The target is zymogen granule membrane protein 16-like, from Monodelphis domestica.

Target sequence: MLALALLALLCVSAESVQPRESSYNGEYGGEGGEPFSHSGNQLDGPITAIRIRVNRYYIVGLQVRYGKEWSNYVGGSQGNLEEILLFPGESIIHVSGRYKYHVLQLVFVTDMGRYLLFGKATGTSFNAAPLYPNTVLRFLSGRSGSLINAIGFHWDAYPQ

Starting nanobody (VHH), numbered sequentially along the chain: QVQLVESGGGSVQAGGSLRLSCAASGQGADIAIWGWFRQAPGKEREGVAALNTGNGKTYYADSVKGRFTVSLDNAKNTVYLQMNSLKPEDTALYYCAAVPLASLLNKRLSRFAYWGQGTQVTVSA

The two are predicted to dock like this:
């Protein structure tokens, strides 16, 4: 009885000490706008497509497809909407960009070697990458209004 | 300007095989990534298979792993999709798509910039 209980406790303890796989970078941008998060959207699956609205100066808005389901659109309506399809199993492994009081540039880099560049190289630079190996971009969060005011990146294991 | 032309579509019974081809021609036809996408009526377009020409790595949707194989003939600038053990749910319009090499080398937007017109695959029960 006591030996079995100690063994069960050790097994539980060993399982609870699993390496962390989730990490976060951000928030990059200003304090304006209202918060948004795709934390719930990650339950629909991996990122499979990205829509970014850009105008001459700003990242205006965004929408992300998780599995087969699009998130709600966030941001403003002034600018050209660009859509990028990710290939199944293709994952974003790095994001760089620029900001001031708003997000000005986003560059997504995928494990297929693609650069998905939006906006212009002006403002304060940032680089976002996962803290743990073999983790990928799982969902976005940030702040939005008539533009994307700020953005943050959530990394975790590719969903099974 | 690069042109992608698919061929090899058609009708087949479940369990059958088809081989799709996609040839690239025109100025700037150096391709970094070849992709096969499909779209069934009323559904979103989805990726099926891809090949990175730089390292030869291949990618497959889970629904086609073990049944479909992507391959490249560099001499003919042609990518192939061998489709085996076909199922009715594989019925779709299949598109070839490409990421140009220049977009990766110049760190430009590396989207699937070139698309074929598609070839129909129909799998009957």
């Amino acid at each position: 009885m006591l030996a079995l209980a100690l063994l069960a406790l050790l097994c539980v303890s060993a399982e609870s000490v699993q390496p962390r796989e989730s990490s976060y970078n951000g928030e990059y941008g200003g304090e304006g706008g209202e918060p948004f998060s795709h934390s719930g959207n990650q339950l629909d699956g991996p990122i499979t497509a990205i829509r970014i609205r850009v105008n001459r100066y700003y990242i205006v808005g965004l929408q992300v497809r998780y599995g087969k389901e699009w998130s709600n659109y966030v941001g403003g309506s002034q600018g050209n909407l660009e859509e990028i399809l990710l290939f199944p199993g293709e994952s974003i492994i790095h994001v760089s960009g620029r900001y001031k009081y708003h997000v000005l540039q986003l560059v997504f880099v995928t494990d297929m070697g693609r650069y998905l560049l939006f906006g212009k190289a002006t403002g304060t630079s940032f680089n976002a990458a996962p803290l743990y190996p073999n983790t990928v971009l799982r969902f976005l969060s940030g702040r939005s209004g008539s533009l994307i005011n700020a953005i943050g990146f959530h990394w975790d294991a590719y969903p099974q | 300007q690069v042109q992608l032309v698919e061929s090899g579509g058609g009708s087949v019974q479940a369990g059958g095989s088809l081989r799709l081809s996609c040839a690239a021609s025109g100025q700037g036809a150096d391709i970094a990534i070849w992709g096969w996408f499909r779209q069934a009526p009323g559904k979103e377009r989805e990726g099926v298979a891809a090949l990175n020409t730089g390292n030869g790595k291949t990618y497959y949707a889970d629904s086609v792993k073990g049944r479909f194989t992507v391959s490249l003939d560099n001499a003919k600038n042609t990518v192939y999709l061998q489709m085996n053990s076909l199922k009715p749910e594989d019925t779709a319009l299949y598109y070839c798509a490409a990421v140009p090499l220049a977009s990766l080398l110049n760190k430009r937007l590396s989207r699937f910039a070139y698309w074929g017109q598609g070839t129909q695959v129909t799998v009957s029960a």

All structures and outcomes here are computed predictions, not measurements.

## Step 1: Leu109 in CDR3

The first substitution is leucine 109 to tryptophan, at a binder position that rests against the target's Leu116 and Leu117. The variant comes out level with the starting design in the prediction, so the start remains the template. Its complex cannot be modelled reliably, which leaves it uncertain whether the large ring fits.

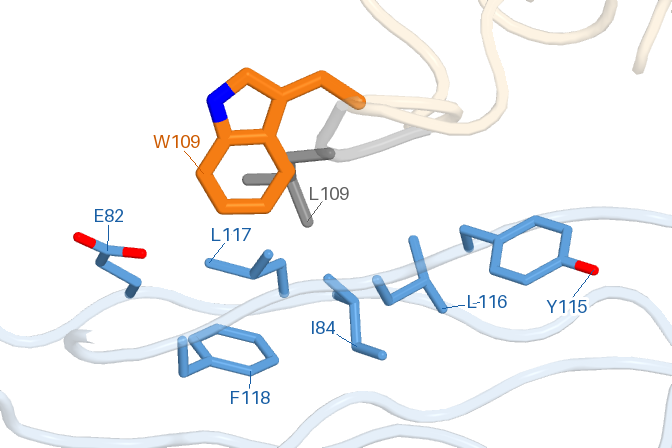
Leucine 109 to tryptophan, with the old side chain in gray, the new one in orange and target residues Glu82, Ile84 and Tyr115 to Phe118 in blue. Dashes in these pictures mark polar contacts in a single prediction; only those that persist from model to model count as bonds in the text.

## Step 2: Arg111 in CDR3

The binder's Arg111 forms a salt bridge with target Glu82 and lies against Ile84. Changing arginine 111 to lysine puts the design ahead in the prediction, and it becomes the template. Lysine keeps both interactions, while binder Leu109 loses touch with target Leu117. The positive charge is preserved, but the contacts do not explain the gain.

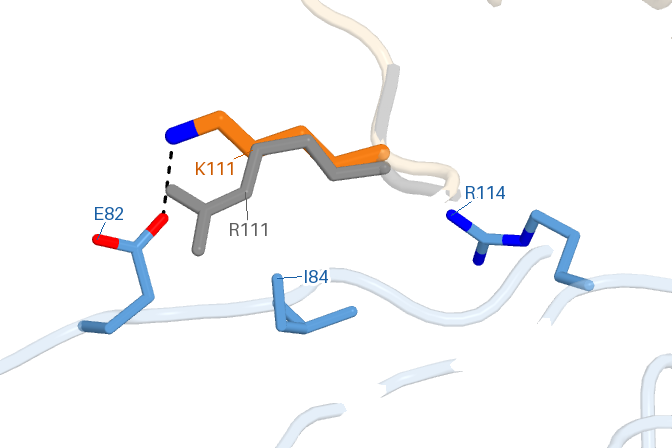
Arginine 111 to lysine, with target Glu82, Ile84 and Arg114.

## Step 3: Asn55 in CDR2

This step changes asparagine 55 to arginine, where the binder has no lasting contact with the target. The variant comes out behind and is dropped. Arginine finds no partner either, so the interface offers no clear reason for the loss.

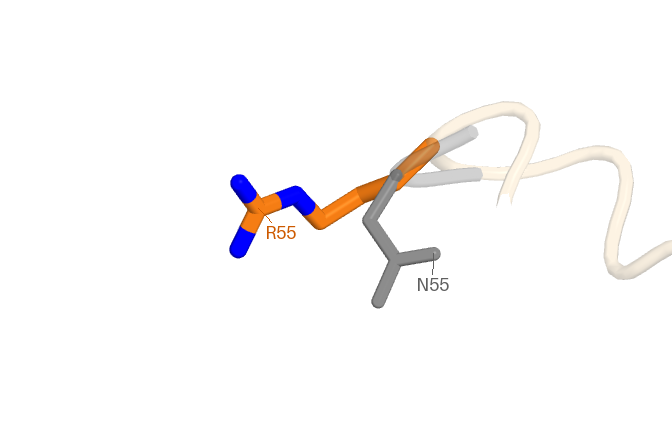
Asparagine 55 to arginine, with no target residue near enough to draw.

## Step 4: Asn52 in CDR2

In the template, binder Asn52 only grazes target Met112. With asparagine 52 to leucine, the design moves ahead in the prediction and becomes the new template. Leucine packs against Met112, and binder Arg45 gains a backbone hydrogen bond to target Arg65. A hydrocarbon side chain probably suits the nonpolar methionine better than a polar amide does.

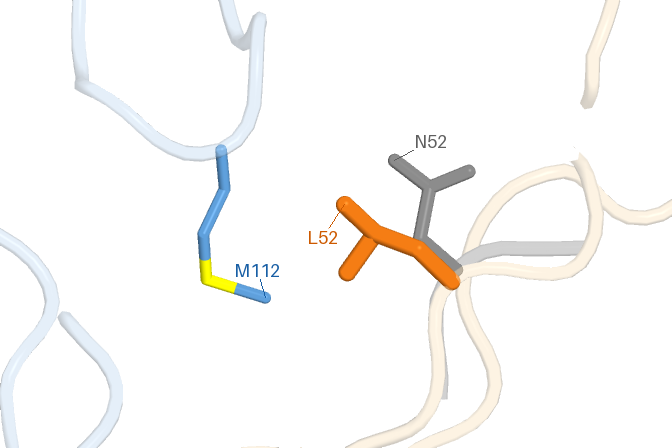
Asparagine 52 to leucine, beside target Met112.

## Step 5: Leu104 in CDR3

Leucine 104 to alanine shortens a binder side chain that brushes the target's Met112 and Gly113. The prediction places it behind, so leucine stays. Alanine makes no stable contact, and binder Leu109 leaves target Leu116, although binder Ser110 gains packing on target Tyr115. Leucine may help position the loop despite its light contact.

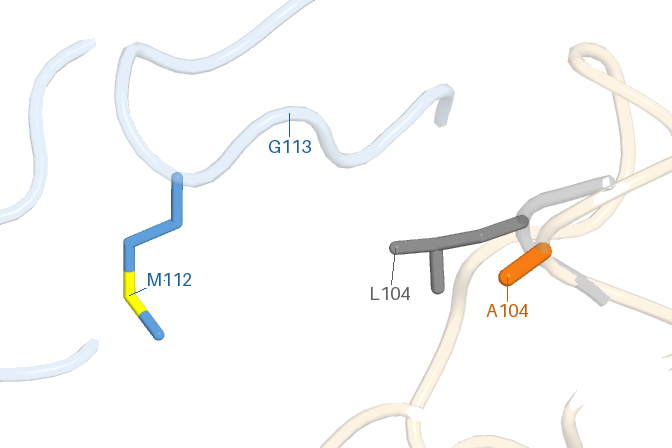
Leucine 104 to alanine, with target Met112 and Gly113.

## Step 6: Ile33 in CDR1

The binder's Ile33 sits against target Met112 and Arg114, and the substitution is isoleucine 33 to threonine. This variant falls far behind and is set aside. No dependable model of its complex emerges. Threonine keeps the branched shape but is smaller and carries a hydroxyl, which is probably costly to bury against methionine and the hydrocarbon part of arginine.

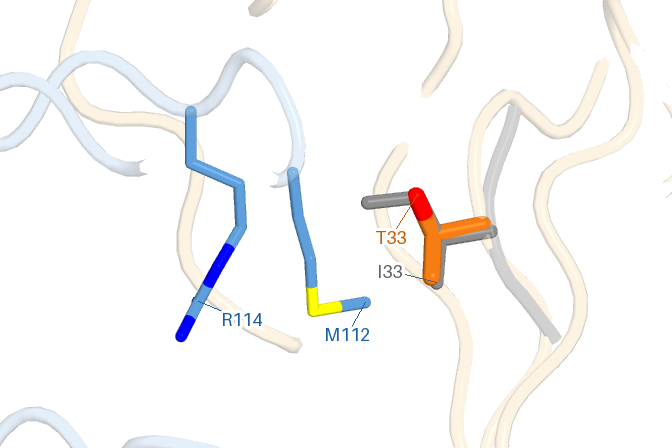
Isoleucine 33 to threonine, with target Met112 and Arg114.

## Step 7: Gly54 in CDR2

Glycine 54 to arginine adds a long, charged side chain at a binder position with no persistent target contact. The design comes out ahead and is carried forward as the template.

Arg54 does not engage the target either. Elsewhere, binder Ser110 gains packing on target Tyr115, while binder Phe37 loses target Leu85, Arg45 loses its hydrogen bond to target Arg65, and Lys111 loses its salt bridge to target Glu82. These changes do not account for the improvement.

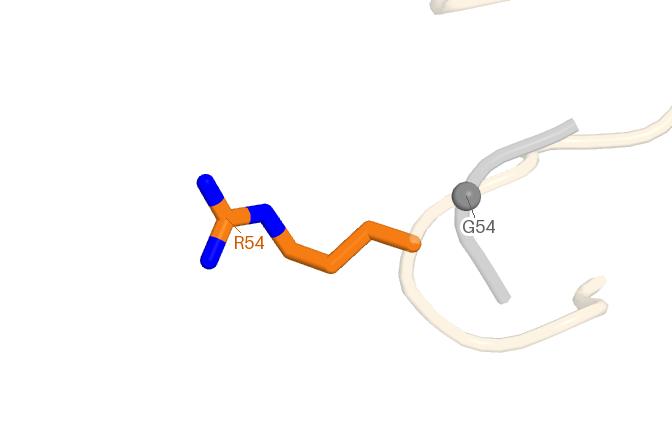
Glycine 54 to arginine, with the target too distant to be drawn.

## Step 8: Leu109 in CDR3

Binder Leu109, now resting on target Leu116 alone, undergoes the substitution leucine 109 to tyrosine. The prediction is about even, and the template is kept. Tyrosine touches target Ile84 as well as Leu116. Binder Lys57 gains a salt bridge to target Asp111, and binder Tyr59 hydrogen bonds to that aspartate and packs against target Glu90. Binder Ser110 loses its packing on target Tyr115. The broader interface brings no net predicted benefit.

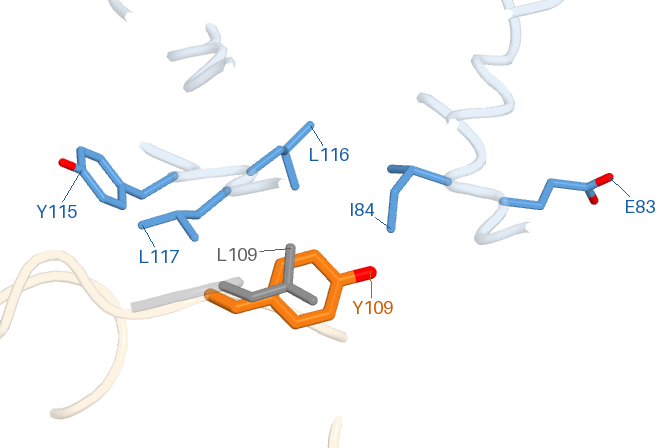
Leucine 109 to tyrosine, with target Glu83, Ile84, Tyr115, Leu116 and Leu117.

## Step 9: Leu109 in CDR3

Leucine 109 to valine shrinks the same binder residue next to target Leu116. The result is roughly a tie, and leucine is retained. Valine contacts target Leu117 instead, and binder Ser110 again stops packing on target Tyr115. With tryptophan, tyrosine and valine all level, side-chain size appears to matter little here.

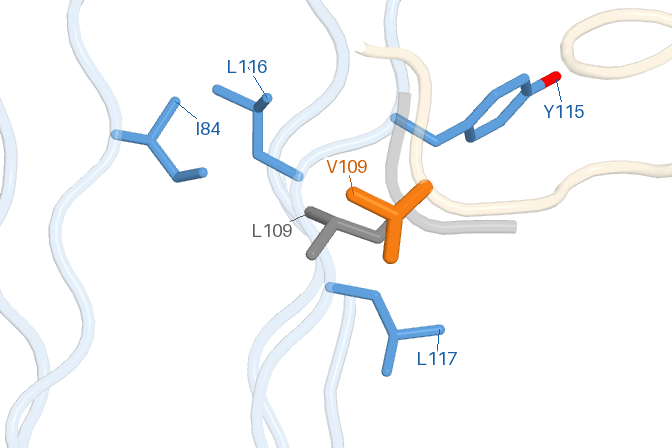
Leucine 109 to valine, with target Ile84, Tyr115, Leu116 and Leu117.

## Step 10: Ile33 in CDR1

Isoleucine 33 to glutamate places a negative charge where the binder meets target Met112 and Arg114. It comes out far behind the template and is not kept. Although glutamate could in principle pair with the arginine, the prediction settles on no trustworthy arrangement. As with threonine, the likely problem is a polar group in a spot that favors nonpolar packing.

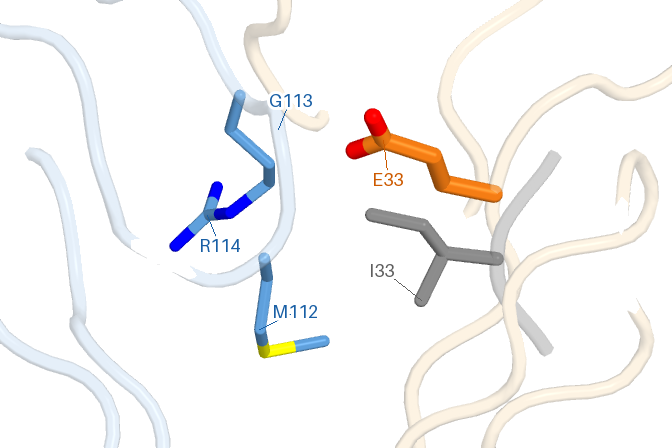
Isoleucine 33 to glutamate, with target Met112, Gly113 and Arg114.

## Step 11: Leu104 in CDR3

The binder's Leu104 lies against target Gly113 in the current template. Changing leucine 104 to proline leaves the design far behind, and the template stands. Proline has no steady partner. Binder Leu109 loses target Leu116, and the hydrogen bond between the backbones of binder Ser110 and target Tyr115 disappears, though binder Phe37 regains target Leu85. Together with the alanine result, this suggests that leucine supports the way CDR3 meets the target strand.

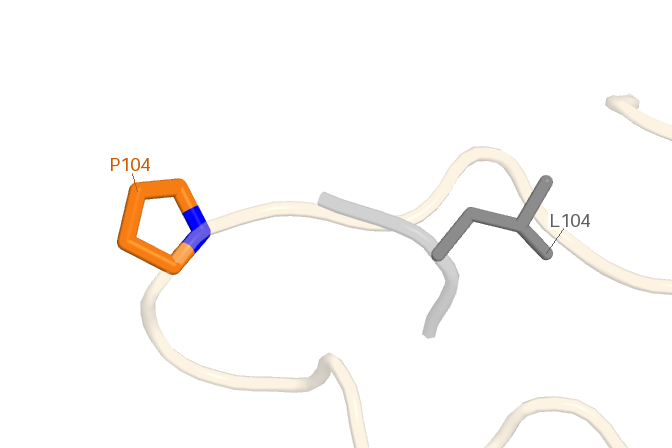
Leucine 104 to proline, with the old binder laid onto the new pose and no target residue close enough to show.

## Step 12: Ala50 in CDR2

Alanine 50 to isoleucine enlarges a binder side chain that touches target Phe87. In the prediction it lands far behind, so alanine stays. The binder can no longer be placed with confidence. The methyl group of alanine may already fill the space beside the ring.

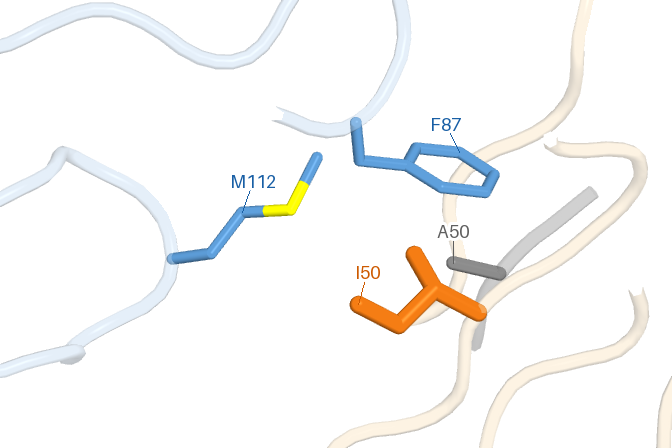
Alanine 50 to isoleucine, with target Phe87 and Met112.

## Step 13: Ala50 in CDR2

Alanine 50 to leucine offers a differently branched side chain at the same contact with target Phe87. This too comes out far behind and is discarded, again without a reliable complex. Since both isomers fare alike, bulk is a likelier cause than the position of the branch.

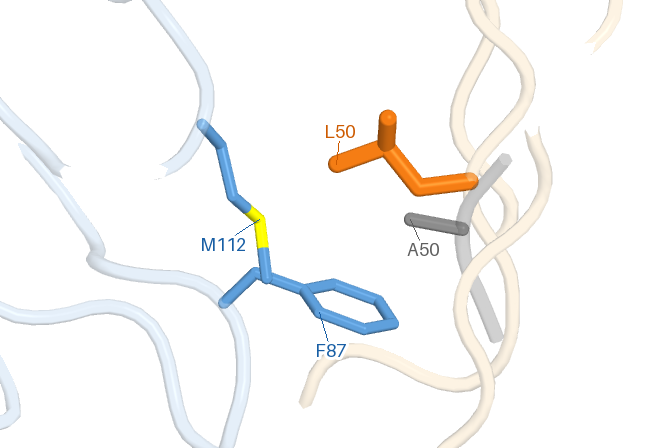
Alanine 50 to leucine, with target Phe87 and Met112.

## Step 14: Arg108 in CDR3

The binder's Arg108 makes only glancing contact with target Tyr115. Arginine 108 to proline brings the design far ahead in the prediction, making it the template.

Proline has no regular contact with the target, but the binder shifts its seating. Binder Ile33 now reaches target Phe87, Phe37 returns to target Leu85, and Glu44 meets target Trp70. In exchange, binder Ala61, Leu104 and Leu109 let go of target Pro88, Gly113 and Leu116, respectively. Proline restricts the backbone, so it may hold CDR3 in a shape that suits this arrangement.

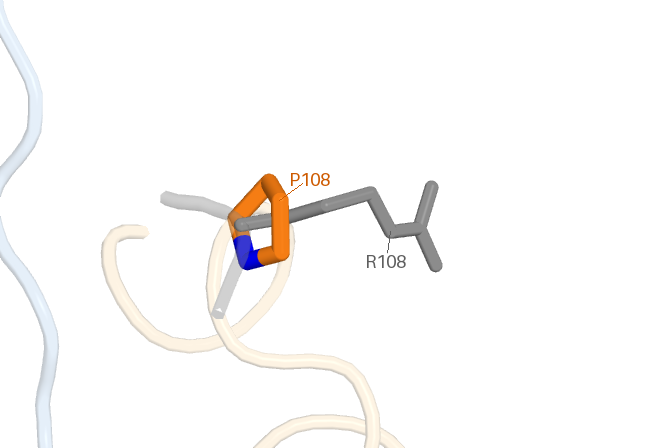
Arginine 108 to proline, with no target residue within drawing range.

## Step 15: Trp34 in CDR1

Tryptophan 34 to phenylalanine reduces a binder ring that just skims target Phe87. The prediction hardly moves, and tryptophan is kept. Phenylalanine touches Phe87 just as lightly, suggesting that either aromatic residue serves at this marginal contact.

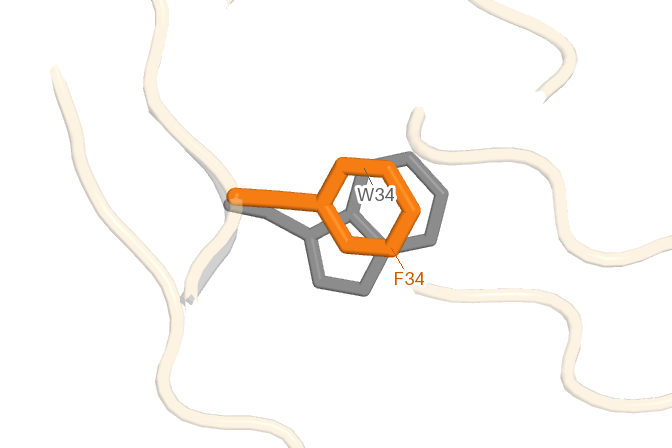
Tryptophan 34 to phenylalanine, with no target residue close enough to be included.

## Step 16: Lys111 in CDR3

Lysine 111 to arginine restores the binder's original residue. In this template the lysine forms a salt bridge with target Glu82, packs against Ile84, Leu116 and Phe118, makes a backbone hydrogen bond to Arg114, and hydrogen bonds to the backbone of Leu117.

The two designs come out level, so lysine remains. Arginine reproduces all these interactions, and binder Phe37 adds contact with target Leu86. The earlier advantage of lysine therefore seems to depend on the surrounding design.

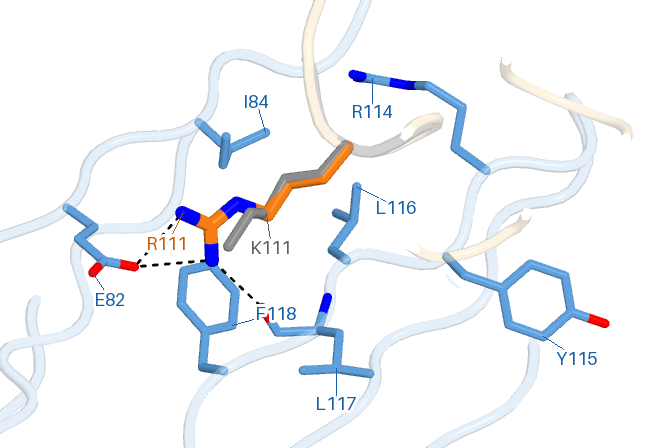
Lysine 111 to arginine, with target Glu82, Ile84 and Arg114 to Phe118.

## Step 17: Leu52 in CDR2

Leucine 52 to isoleucine moves the branch of a binder side chain lying on target Met112. The variant is neither ahead nor behind, and the template is unchanged. Isoleucine keeps the contact, so nonpolar character probably matters more here than exact shape.

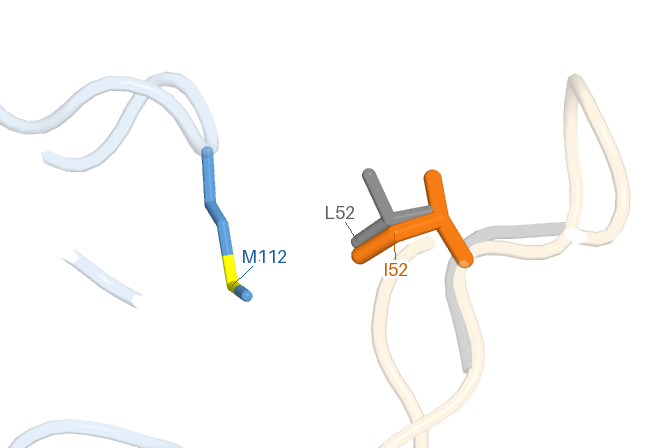
Leucine 52 to isoleucine, beside target Met112.

## Step 18: Ile33 in CDR1

Binder Ile33 now touches target Phe87, Met112 and Arg114. Isoleucine 33 to valine finishes about even with the template and is not adopted. Valine keeps Phe87 and Met112 but loses Arg114. Binder Phe37 gains target Leu86 and Pro88, and binder Glu44 hydrogen bonds to target Trp70. Valine is close to threonine in size, which points to polarity as the problem with threonine, although the two are tested in different templates.

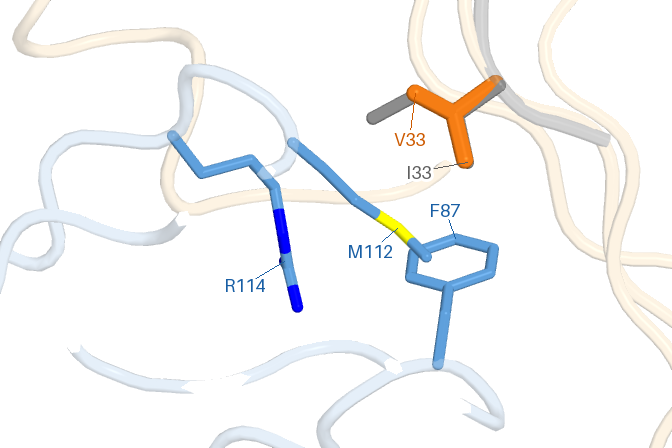
Isoleucine 33 to valine, with target Phe87, Met112 and Arg114.

## The resulting design

The best design is the template from step 14, which comes out far ahead of the start and has a confidently predicted interface. It carries asparagine 52 to leucine, glycine 54 to arginine, arginine 108 to proline and arginine 111 to lysine.

Final sequence: QVQLVESGGGSVQAGGSLRLSCAASGQGADIAIWGWFRQAPGKEREGVAALLTRNGKTYYADSVKGRFTVSLDNAKNTVYLQMNSLKPEDTALYYCAAVPLASLLNKPLSKFAYWGQGTQVTVSA

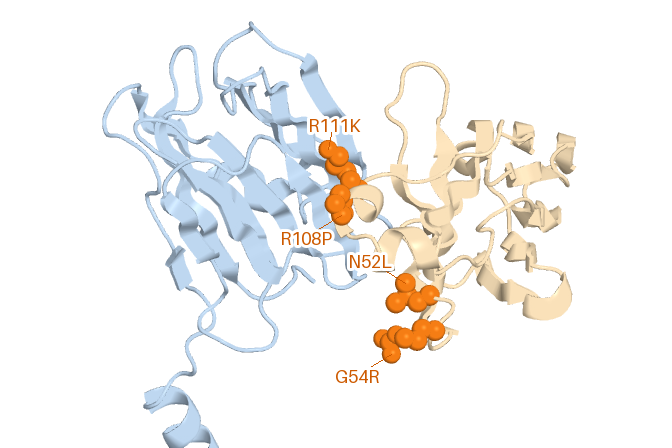
The whole final complex, with the target in pale blue, the binder in pale orange and the side chains that differ from the start as orange spheres.

## What this target wants from a binder

The predictions favor closely fitted nonpolar side chains around the target's loop residues Phe87 and Met112. On the binder, that means isoleucine or valine at 33, leucine or isoleucine at 52, and a small alanine at 50. Binder Phe37, Arg45, Tyr59, Ala97, Val99 and Trp115 also cover this patch or neighboring target Leu85, and binder Glu46 pairs with target Lys68, though none of these is tested by substitution.

Along the target strand from Arg114 to Phe118, the models favor hydrogen bonds from binder Ser110 and residue 111 to the target backbone. Position 111 suits a long, positive side chain that reaches target Glu82, with lysine and arginine equivalent in the final setting. Leucine at 104 and proline at 108 are preferred, probably for their effect on loop shape. Arginine at 54 is favored for no evident reason, while 34 and 109 are indifferent to the alternatives tried.

The predictions argue against polar or acidic residues at binder position 33, bulky ones at 50, alanine or proline at 104, and arginine at 55.